The starting design is an 85-residue minibinder that lays two helices against its target, a DUF1573 domain-containing protein from a Bacteroidales bacterium.

Target: MKTTVTIFVFLIASVCVNAQDKQANDAKILGASISWASSTTFDFGTVKKGVPVTATFEFTNNGSEPLIISDAKGSCGCTSVEYSQKPIAPRVKGFVKATFNATSIGSFYKSVTVSNNTTDKTVMLYIKGQVIE

Starting design: SKKEILEFLRKRYKEFQEDVEEIIKIMEKEIDEIAEEIKKKFGLSEEETKRLRRKMKVILYMLEIKLQRSALRVIREYEKEVEND

Here is the predicted structure of the unmutated complex.
Amino acid sequence: MKTTVTIFVFLIASVCVNAQDKQANDAKILGASISWASSTTFDFGTVKKGVPVTATFEFTNNGSEPLIISDAKGSCGCTSVEYSQKPIAPRVKGFVKATFNATSIGSFYKSVTVSNNTTDKTVMLYIKGQVIE
Amino acid sequence: SKKEILEFLRKRYKEFQEDVEEIIKIMEKEIDEIAEEIKKKFGLSEEETKRLRRKMKVILYMLEIKLQRSALRVIREYEKEVEND
């Protein structure tokens, strides 16, 4: 009974929030915000053919609400991506890791599209380098 | 008094947060099960299943954020009434 009453009270408050959600959505400080620890472009330099290489893009949630990475996808199948799966609380760190398979010789420049719940909605990360024998 | 009501609301808010956390854990497990059932029934690939699972969990987390935001606003508005008296 207590749990049911508590949930009911807050659900009623949720119905009243619709008009204020528009005002809250206008306030950039109230949401999630990504602060990257370093450059959003990672240069591997020279890498050996057939030896996968991984770039780690660390960030902090500098916003006031949890940050969600909804998806992170490389521009090609040659790049696989791992990312923080759970909501990231304010001031807590998260990551996006891009692994390049290095199967073809030559220069490469690949992007990773990071979908999220910040006002920007998407962020682009880049990896580059040169594959040699 | 208003201060006593505020303390009661703060305690109930903390209990609500704990209940929501537990509900989210239960729903994450249910999402994992549902995604696996859909995979078996409709022959989804591992990649398709991962995408589906991710979409459902993202929706769950966005709902959690909205719910927590609404509950916090109730507390914050009552705090202002106490401070203004």

The binder's Tyr13, Phe16 and Ala71 gather around Phe10 on a target helix, while its Val58, Tyr61, Met62 and Ile65 cover the target loop residue Ile68. Binder Arg54 hydrogen-bonds to the target's backbone, and binder Glu28 and Arg69 form salt bridges with target Lys86 and Glu65.

All structures and binding outcomes here are predictions from modeled complexes, not measurements. Each candidate makes changes to the template, the best binder so far.

## Candidate 1

Asparagine replaces Asp19, arginine Val58, glutamine Arg69 and glutamate Ala71. The originals touch target Thr3, Ile68 and Ser70, Glu65, and Phe10, respectively. Are these changes deleterious to binding?

Yes, they are predicted to be severely deleterious. No reliable pose emerges. Putting charges into two nonpolar contacts while removing a salt bridge could explain this, though the effects cannot be separated.

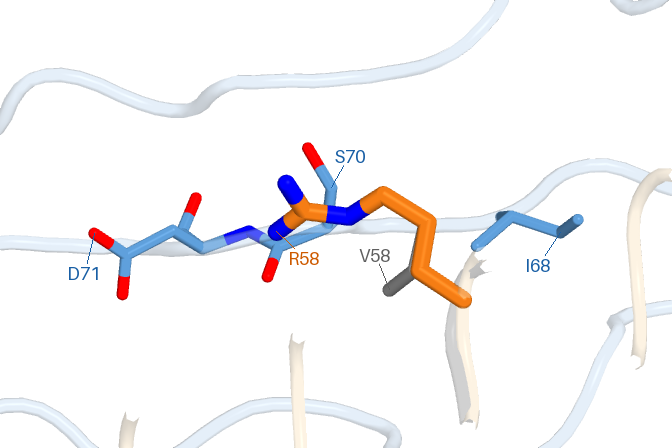
Arginine in place of Val58, laid onto the template's pose near target Ile68, Ser70 and Asp71, with the old side chain gray, the new one orange and target residues blue. These views use one predicted model apiece and draw its polar contacts as dashes; the discussion ignores those that don't recur across predictions.

## Candidate 2

Here serine replaces Asp19, aspartate Glu28, phenylalanine Tyr61 and methionine Arg73. The originals meet target Thr3, Lys86, Ile68 and Pro87, and Val17 and Gln20, respectively. Does this compromise recognition?

Yes, predicted recognition is compromised. The placement becomes uncertain, so any cause is conjecture, but the shorter aspartate may struggle to reach target Lys86.

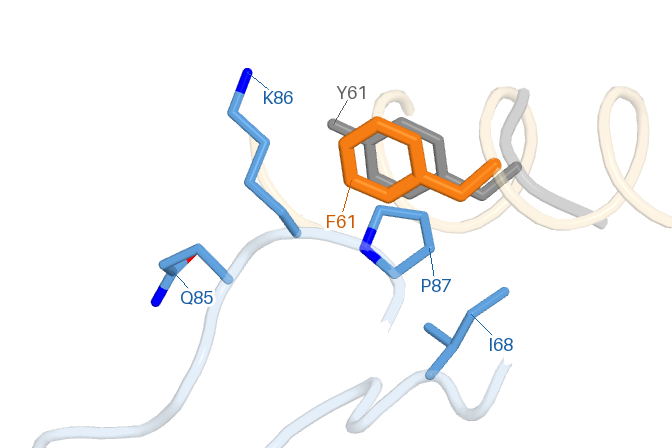
Phenylalanine in place of Tyr61, laid onto the template's pose near target Ile68, Gln85, Lys86 and Pro87.

## Candidate 3

Alanine goes in place of Ser70, which packs against target Ser14 and Val17. Glutamate replaces Lys25, methionine Glu64 and leucine Arg76, none of which has a steady target contact. Is this variant predicted to bind more strongly?

Yes, much more strongly in the model, and it becomes the template. Leu76 packs against target Lys28 and Ile29, and binder Arg69 and Leu72 also reach Ile29. Ala70 only grazes target Ser14, positions 25 and 64 still make no steady contact, and binder Arg54 and Met62 lose some contacts. The new hydrophobic cluster at target Ile29 is the likeliest benefit, although no change is tested alone.

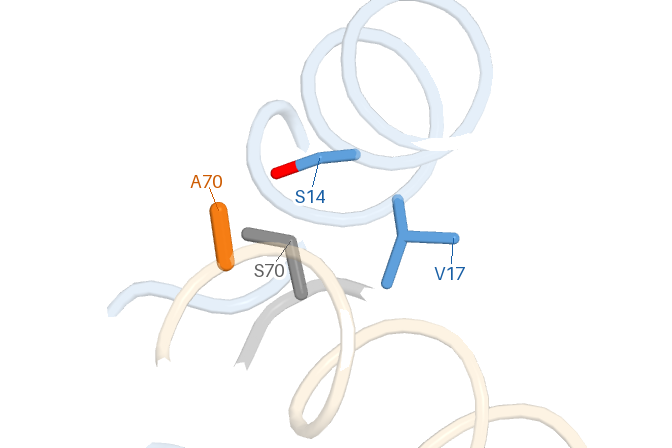
Alanine in place of Ser70, with target Ser14 and Val17.

## Candidate 4

Phenylalanine replaces Glu15, which brushes target Lys2, and aspartate replaces Ala71, which sits against target Phe10. Methionine replaces Arg73, now paired with target Asp26. Could you check whether this gives the target a stronger partner?

No, the prediction is a weaker one. The binder adopts another pose, with Met73 against target Gln23 and neither Phe15 nor Asp71 engaged. A carboxylate probably suits the aromatic face of target Phe10 poorly, and methionine cannot form a salt bridge.

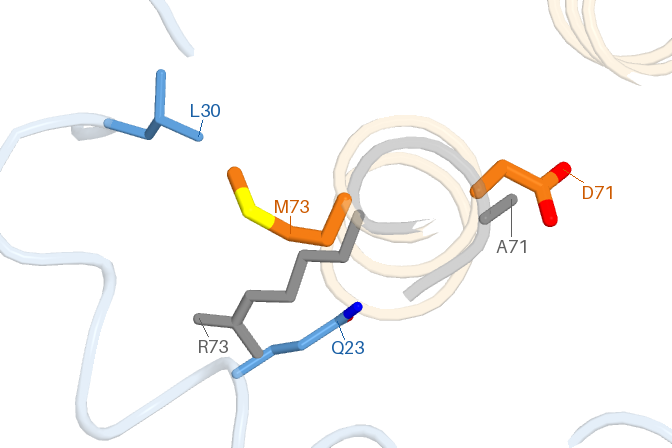
Methionine in place of Arg73 and aspartate in place of Ala71, with the template laid onto the new pose near target Gln23 and Leu30.

## Candidate 5

This candidate has aspartate in place of Glu15, arginine in place of Phe16, tyrosine in place of Leu72 and phenylalanine in place of Glu79. The originals graze target Lys2, pack on Thr6 and Ile7, pack on Ile29, and pair with Lys28, respectively. Would swapping the template for it improve our hit?

No, it is predicted to be a large setback. In a different pose, Asp15 and Arg16 merely brush target Gln20 and Ala13, Tyr72 meets target Asn18, and Phe79 is unengaged. Disturbing hydrophobic contacts on both binder helices may be responsible.

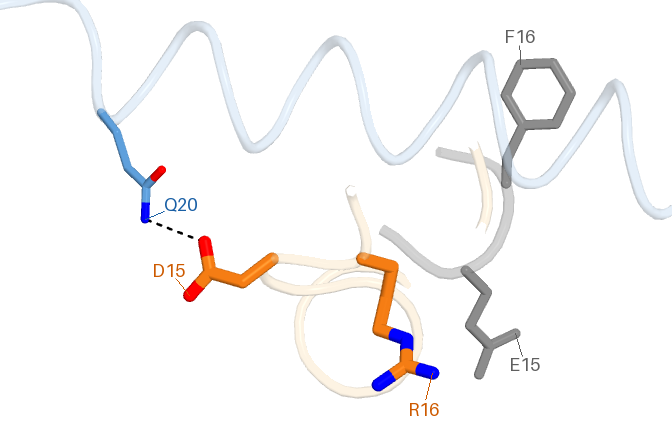
Arginine in place of Phe16 and aspartate in place of Glu15, with the template laid onto the new pose near target Gln20.

## Candidate 6

Arginines replace Glu30 and Glu33, and lysine replaces Ile59. None of these steadily touches the target. Are the changes deleterious to binding?

No, they are predicted to be advantageous, and this becomes the template. The new residues also stay off the target. Binder Asp19 gains contact with target Ile7, while binder Ile23 loses target Thr3. The contacts do not explain the gain, which might reflect the added positive charge or altered helix stability.

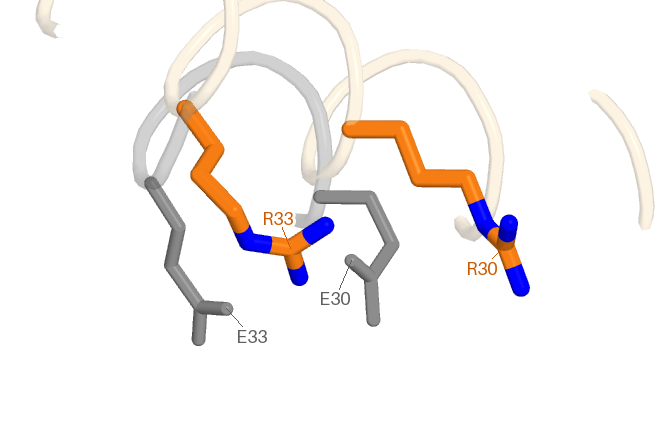
Arginines in place of Glu30 and Glu33, with no target residue close enough to draw.

## Candidate 7

Asparagine replaces Glu15 and glutamine replaces Glu22, which skim target Thr6 and Thr3. Isoleucine replaces Val74, which rests on target Ala13. Does this compromise recognition?

No, predicted recognition is essentially unaffected, and the template stays. Asn15 loses its faint contact, while Gln22 and Ile74 keep their predecessors' partners. These positions seem to tolerate modest changes.

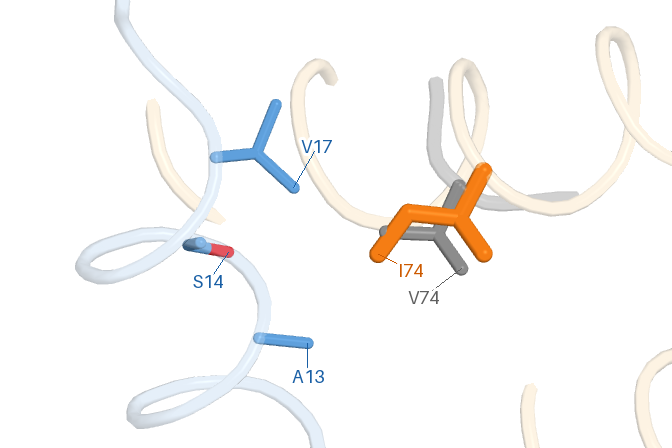
Isoleucine in place of Val74, with target Ala13, Ser14 and Val17.

## Candidate 8

Alanine replaces Arg69, which packs on target Ile29 and pairs with Glu65, and phenylalanine replaces Arg73, the partner of target Asp26. Phenylalanine also replaces the unengaged Ile75, and leucine replaces Lys80, which grazes target Ala24 and Asn25. Is this variant predicted to bind more strongly?

No, it appears to bind far more weakly in the model. The pose changes, and none of the new residues holds a steady contact. Losing both arginine salt bridges is a plausible cause.

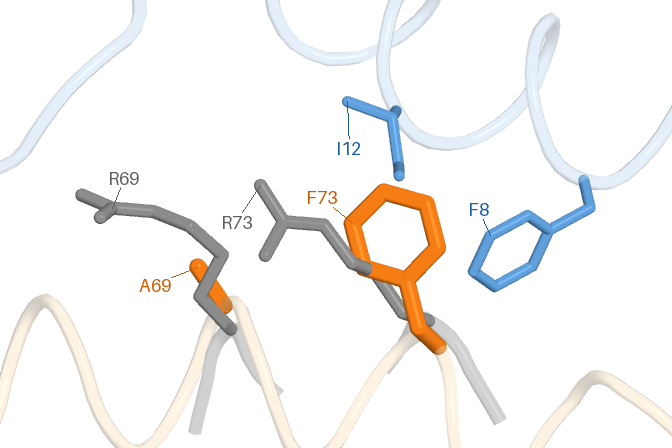
Phenylalanine in place of Arg73 and alanine in place of Arg69, with the template laid onto the new pose near target Phe8 and Ile12.

## Candidate 9

Glutamate replaces Arg12, asparagine Asp19 and isoleucine Val74, which touch target Phe10, Thr3 and Ile7, and Ala13, respectively. Phenylalanine replaces the unengaged Lys66. Does the target gain a stronger partner?

No, a weaker one is expected. Glu12 and Ile74 keep their contacts and Phe66 finds none. Asn19 only brushes target Thr3, and binder Leu76 lets go of target Ile29. Since Ile74 was tolerated earlier, the other changes are the likelier culprits.

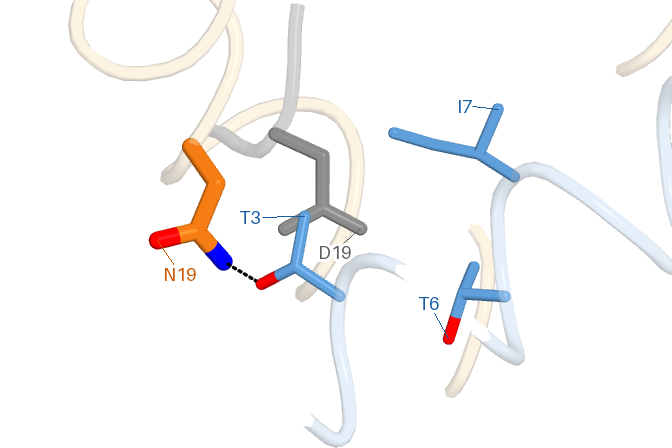
Asparagine in place of Asp19, with target Thr3, Thr6 and Ile7.

## Candidate 10

Valine replaces Leu9, methionine Phe16 and phenylalanine Ala71, all of which touch target Phe10, Leu9 only lightly. Phe16 also meets target Ile7. Another phenylalanine replaces Glu28, the partner of target Lys86. Would this swap improve our hit?

No, the model indicates a major setback. The binder sits differently, with all the new residues disengaged. The space around target Phe10 may demand a particular fit that hydrophobicity alone cannot supply, and the lost salt bridge could add to the cost.

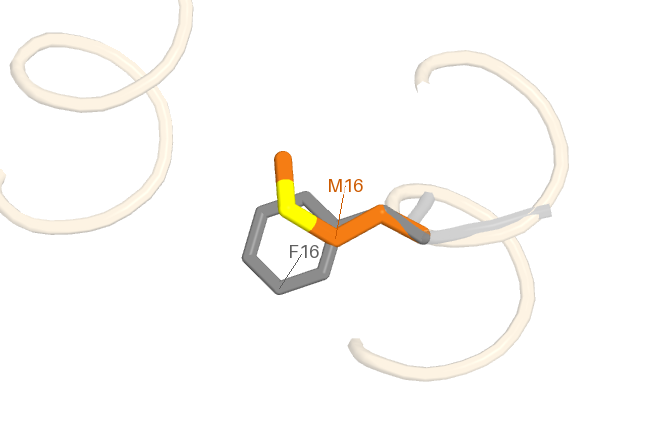
Methionine in place of Phe16, with the template laid onto the new pose and no target residue close enough to draw.

## Candidate 11

Asparagine replaces Asp19, alanine Glu28 and glutamate Leu76. The originals contact target Thr3 and Ile7, Lys86, and Lys28 and Ile29, respectively. Is this combination deleterious to binding?

Yes, strongly so in the prediction. The pose shifts, Asn19 and Ala28 disengage, and Glu76 just grazes target Lys22. Despite gains elsewhere, binder Arg69 and Leu72 leave target Ile29 and binder Phe16 leaves target Phe10. A charge at position 76 may break up the hydrophobic cluster.

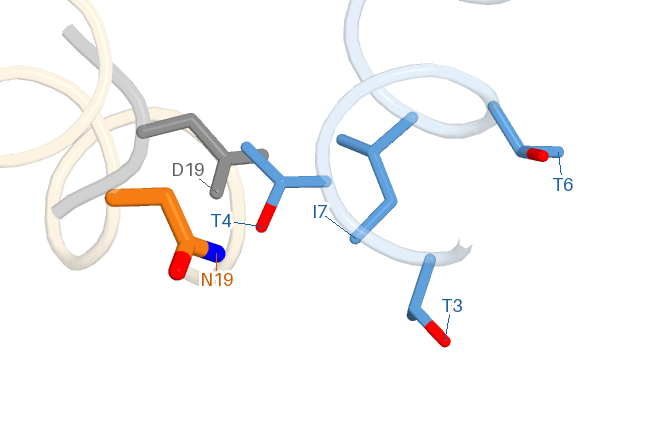
Asparagine in place of Asp19, with target Thr3, Thr4, Thr6 and Ile7.

## Candidate 12

Phenylalanine replaces Leu9 and tryptophan replaces Tyr13, which respectively graze and pack on target Phe10. Methionine replaces Leu72, on target Ile29, and proline replaces the unengaged Ile75. Does this compromise recognition?

Yes, modeled recognition suffers. The pose shifts with no steady contact from the new residues, and binder Asp19, Arg69 and Leu76 lose target Thr3, Ile29 and Lys28. Proline may distort the helix, and the larger rings may fit poorly.

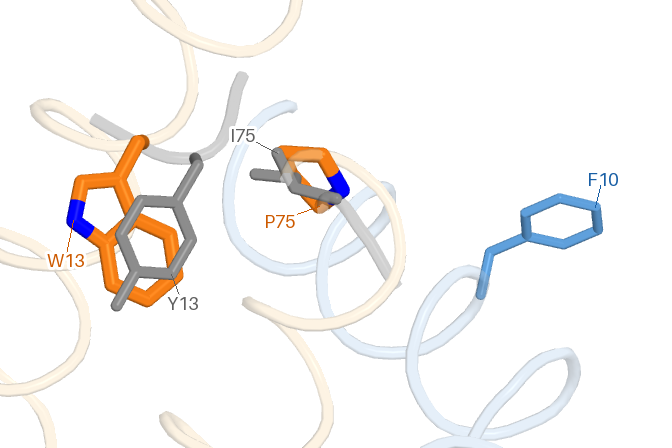
Tryptophan in place of Tyr13 and proline in place of Ile75, with target Phe10.

## Candidate 13

Arginine replaces Val58, which packs on target Ser70, and glutamine replaces Arg69, which holds target Ile29 and Glu65. Serine returns in place of Ala70, against target Ser14. Is this variant predicted to bind more strongly?

No, predicted binding is far weaker, without a dependable pose. Candidate 1 shared Arg58 and Gln69 and fared similarly, which casts suspicion on that pair without distinguishing between them.

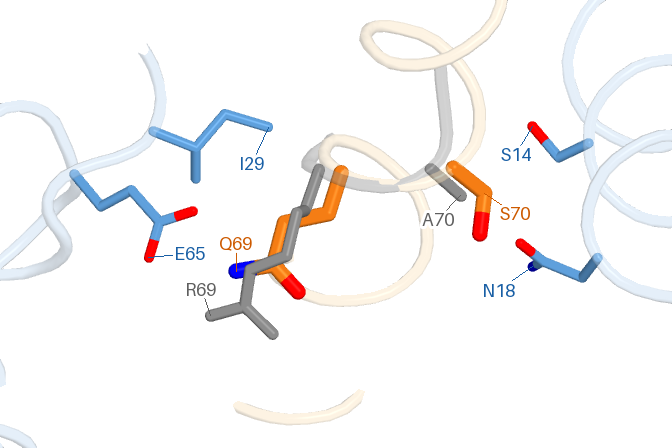
Glutamine in place of Arg69 and serine in place of Ala70, laid onto the template's pose near target Ser14, Asn18, Ile29 and Glu65.

## Candidate 14

Lysine replaces Arg54, which hydrogen-bonds to target Tyr83 and the backbone of Ile69, Ser70 and Gln85. Asparagine replaces Asp19, leucine Arg73 and glutamate Leu76, whose target partners are Thr3 and Ile7, Asp26, and Lys28 and Ile29. Could you check whether this makes a stronger partner?

No, it is predicted to be a much weaker one. Lys54 bonds to target Gln85 but keeps a backbone bond only to Ile69, probably because an amine cannot span what arginine's guanidinium does. The other new residues disengage, and binder Leu72 loses target Ile29, so the damage is likely shared.

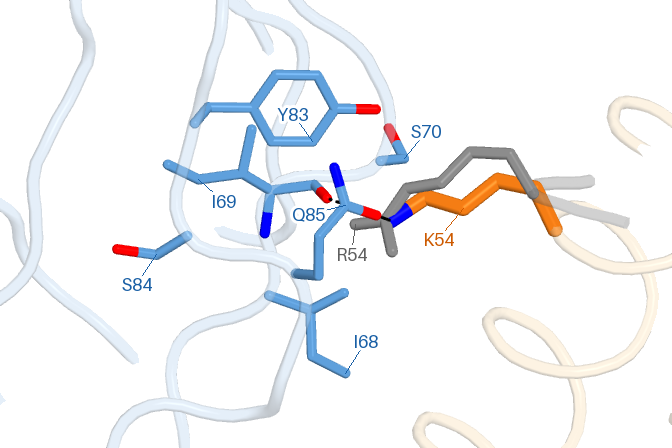
Lysine in place of Arg54, with target Ile68, Ile69, Ser70, Tyr83, Ser84 and Gln85.

## Candidate 15

Glutamine replaces Glu28 and methionine replaces Arg69, the salt-bridge partners of target Lys86 and Glu65. Glutamate replaces Leu76, which covers target Lys28 and, like Arg69, Ile29. Would this swap improve our hit?

No, a large setback is predicted, and no trustworthy pose results. Neither neutral residue can form a salt bridge, and glutamate probably makes a poor neighbor for target Ile29.

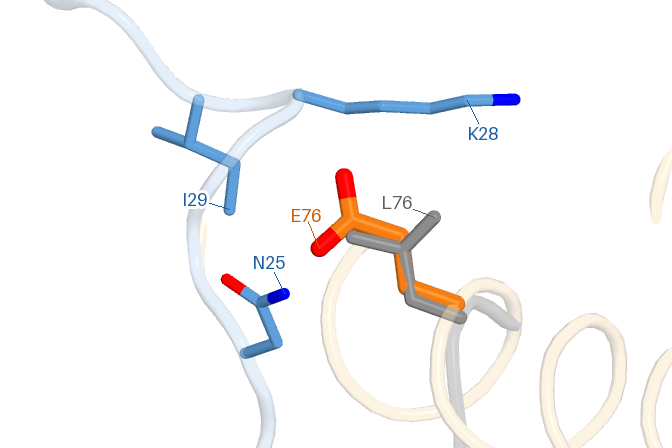
Glutamate in place of Leu76, laid onto the template's pose near target Asn25, Lys28 and Ile29.

## Candidate 16

Leucine replaces Asp19, glycine Ala71, threonine Leu72 and lysine Glu77. The originals touch target Thr3 and Ile7, Phe10, Ile29 and, faintly, Val17. Are these changes deleterious to binding?

Yes, they are computed to be deleterious. Leu19 keeps its predecessor's contacts, Lys77 hydrogen-bonds to target Gln20, and binder Arg73 pairs with target Asp21. However, Gly71 scarcely reaches target Phe10, Thr72 and Arg69 leave target Ile29, and binder Leu67 leaves target Leu11. The lost packing seems to outweigh the new polar contacts.

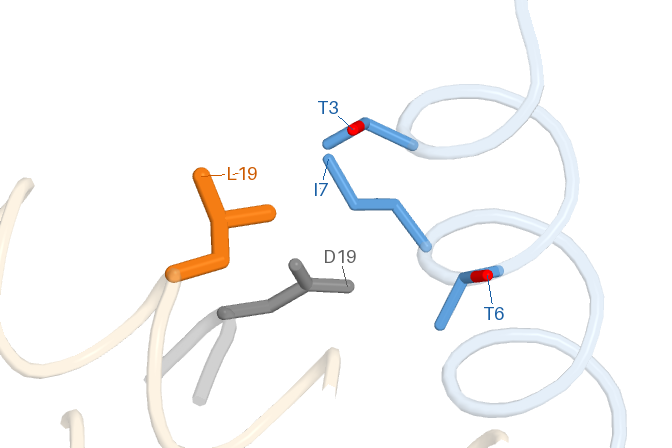
Leucine in place of Asp19, with target Thr3, Thr6 and Ile7.

## What the predictions favor

The best design is candidate 6, which has a confidently modeled interface and is predicted to bind far better than the start. It carries Glu25, Met64, Ala70 and Leu76 from candidate 3, plus Arg30, Arg33 and Lys59.

Final design: SKKEILEFLRKRYKEFQEDVEEIIEIMEKRIDRIAEEIKKKFGLSEEETKRLRRKMKVKLYMLMIKLQRAALRVILEYEKEVEND

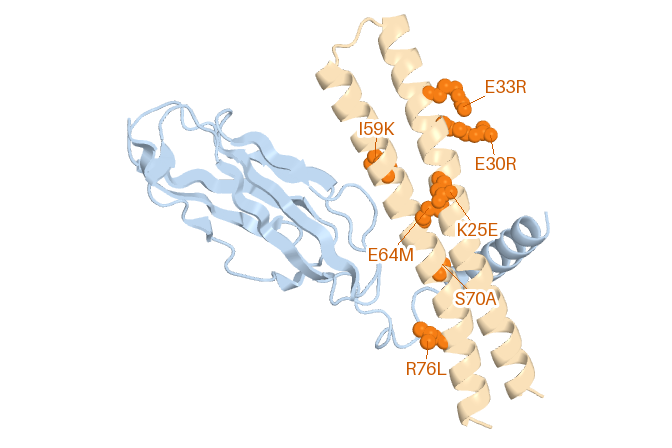
The whole final complex, with the target pale blue, the binder pale orange and side chains that differ from the start as orange spheres.

Because changes came in groups, preferences at single positions are inferences. The predictions favor close nonpolar packing in three places. At the target helix, binder Tyr13, Phe16 and a small Ala71 surround Phe10, supported by Arg12, with Asp19 and Ile23 on target Ile7 and Leu67 on target Leu11. Binder Leu72, Leu76 and Arg69 cover target Ile29, and binder Tyr61 and Ile65 cover target Ile68.

Around these patches, they favor long charged side chains: binder Arg54 for the target backbone, Glu28 for target Lys86, Arg69 for target Glu65 and Arg73 for target Asp26. Binder positions 15, 22 and 74 appear to accept modest changes. The predictions argue against removing those salt bridges, placing charges at binder positions 16, 58, 71 or 76, enlarging the side chains around target Phe10, or putting proline in the second helix.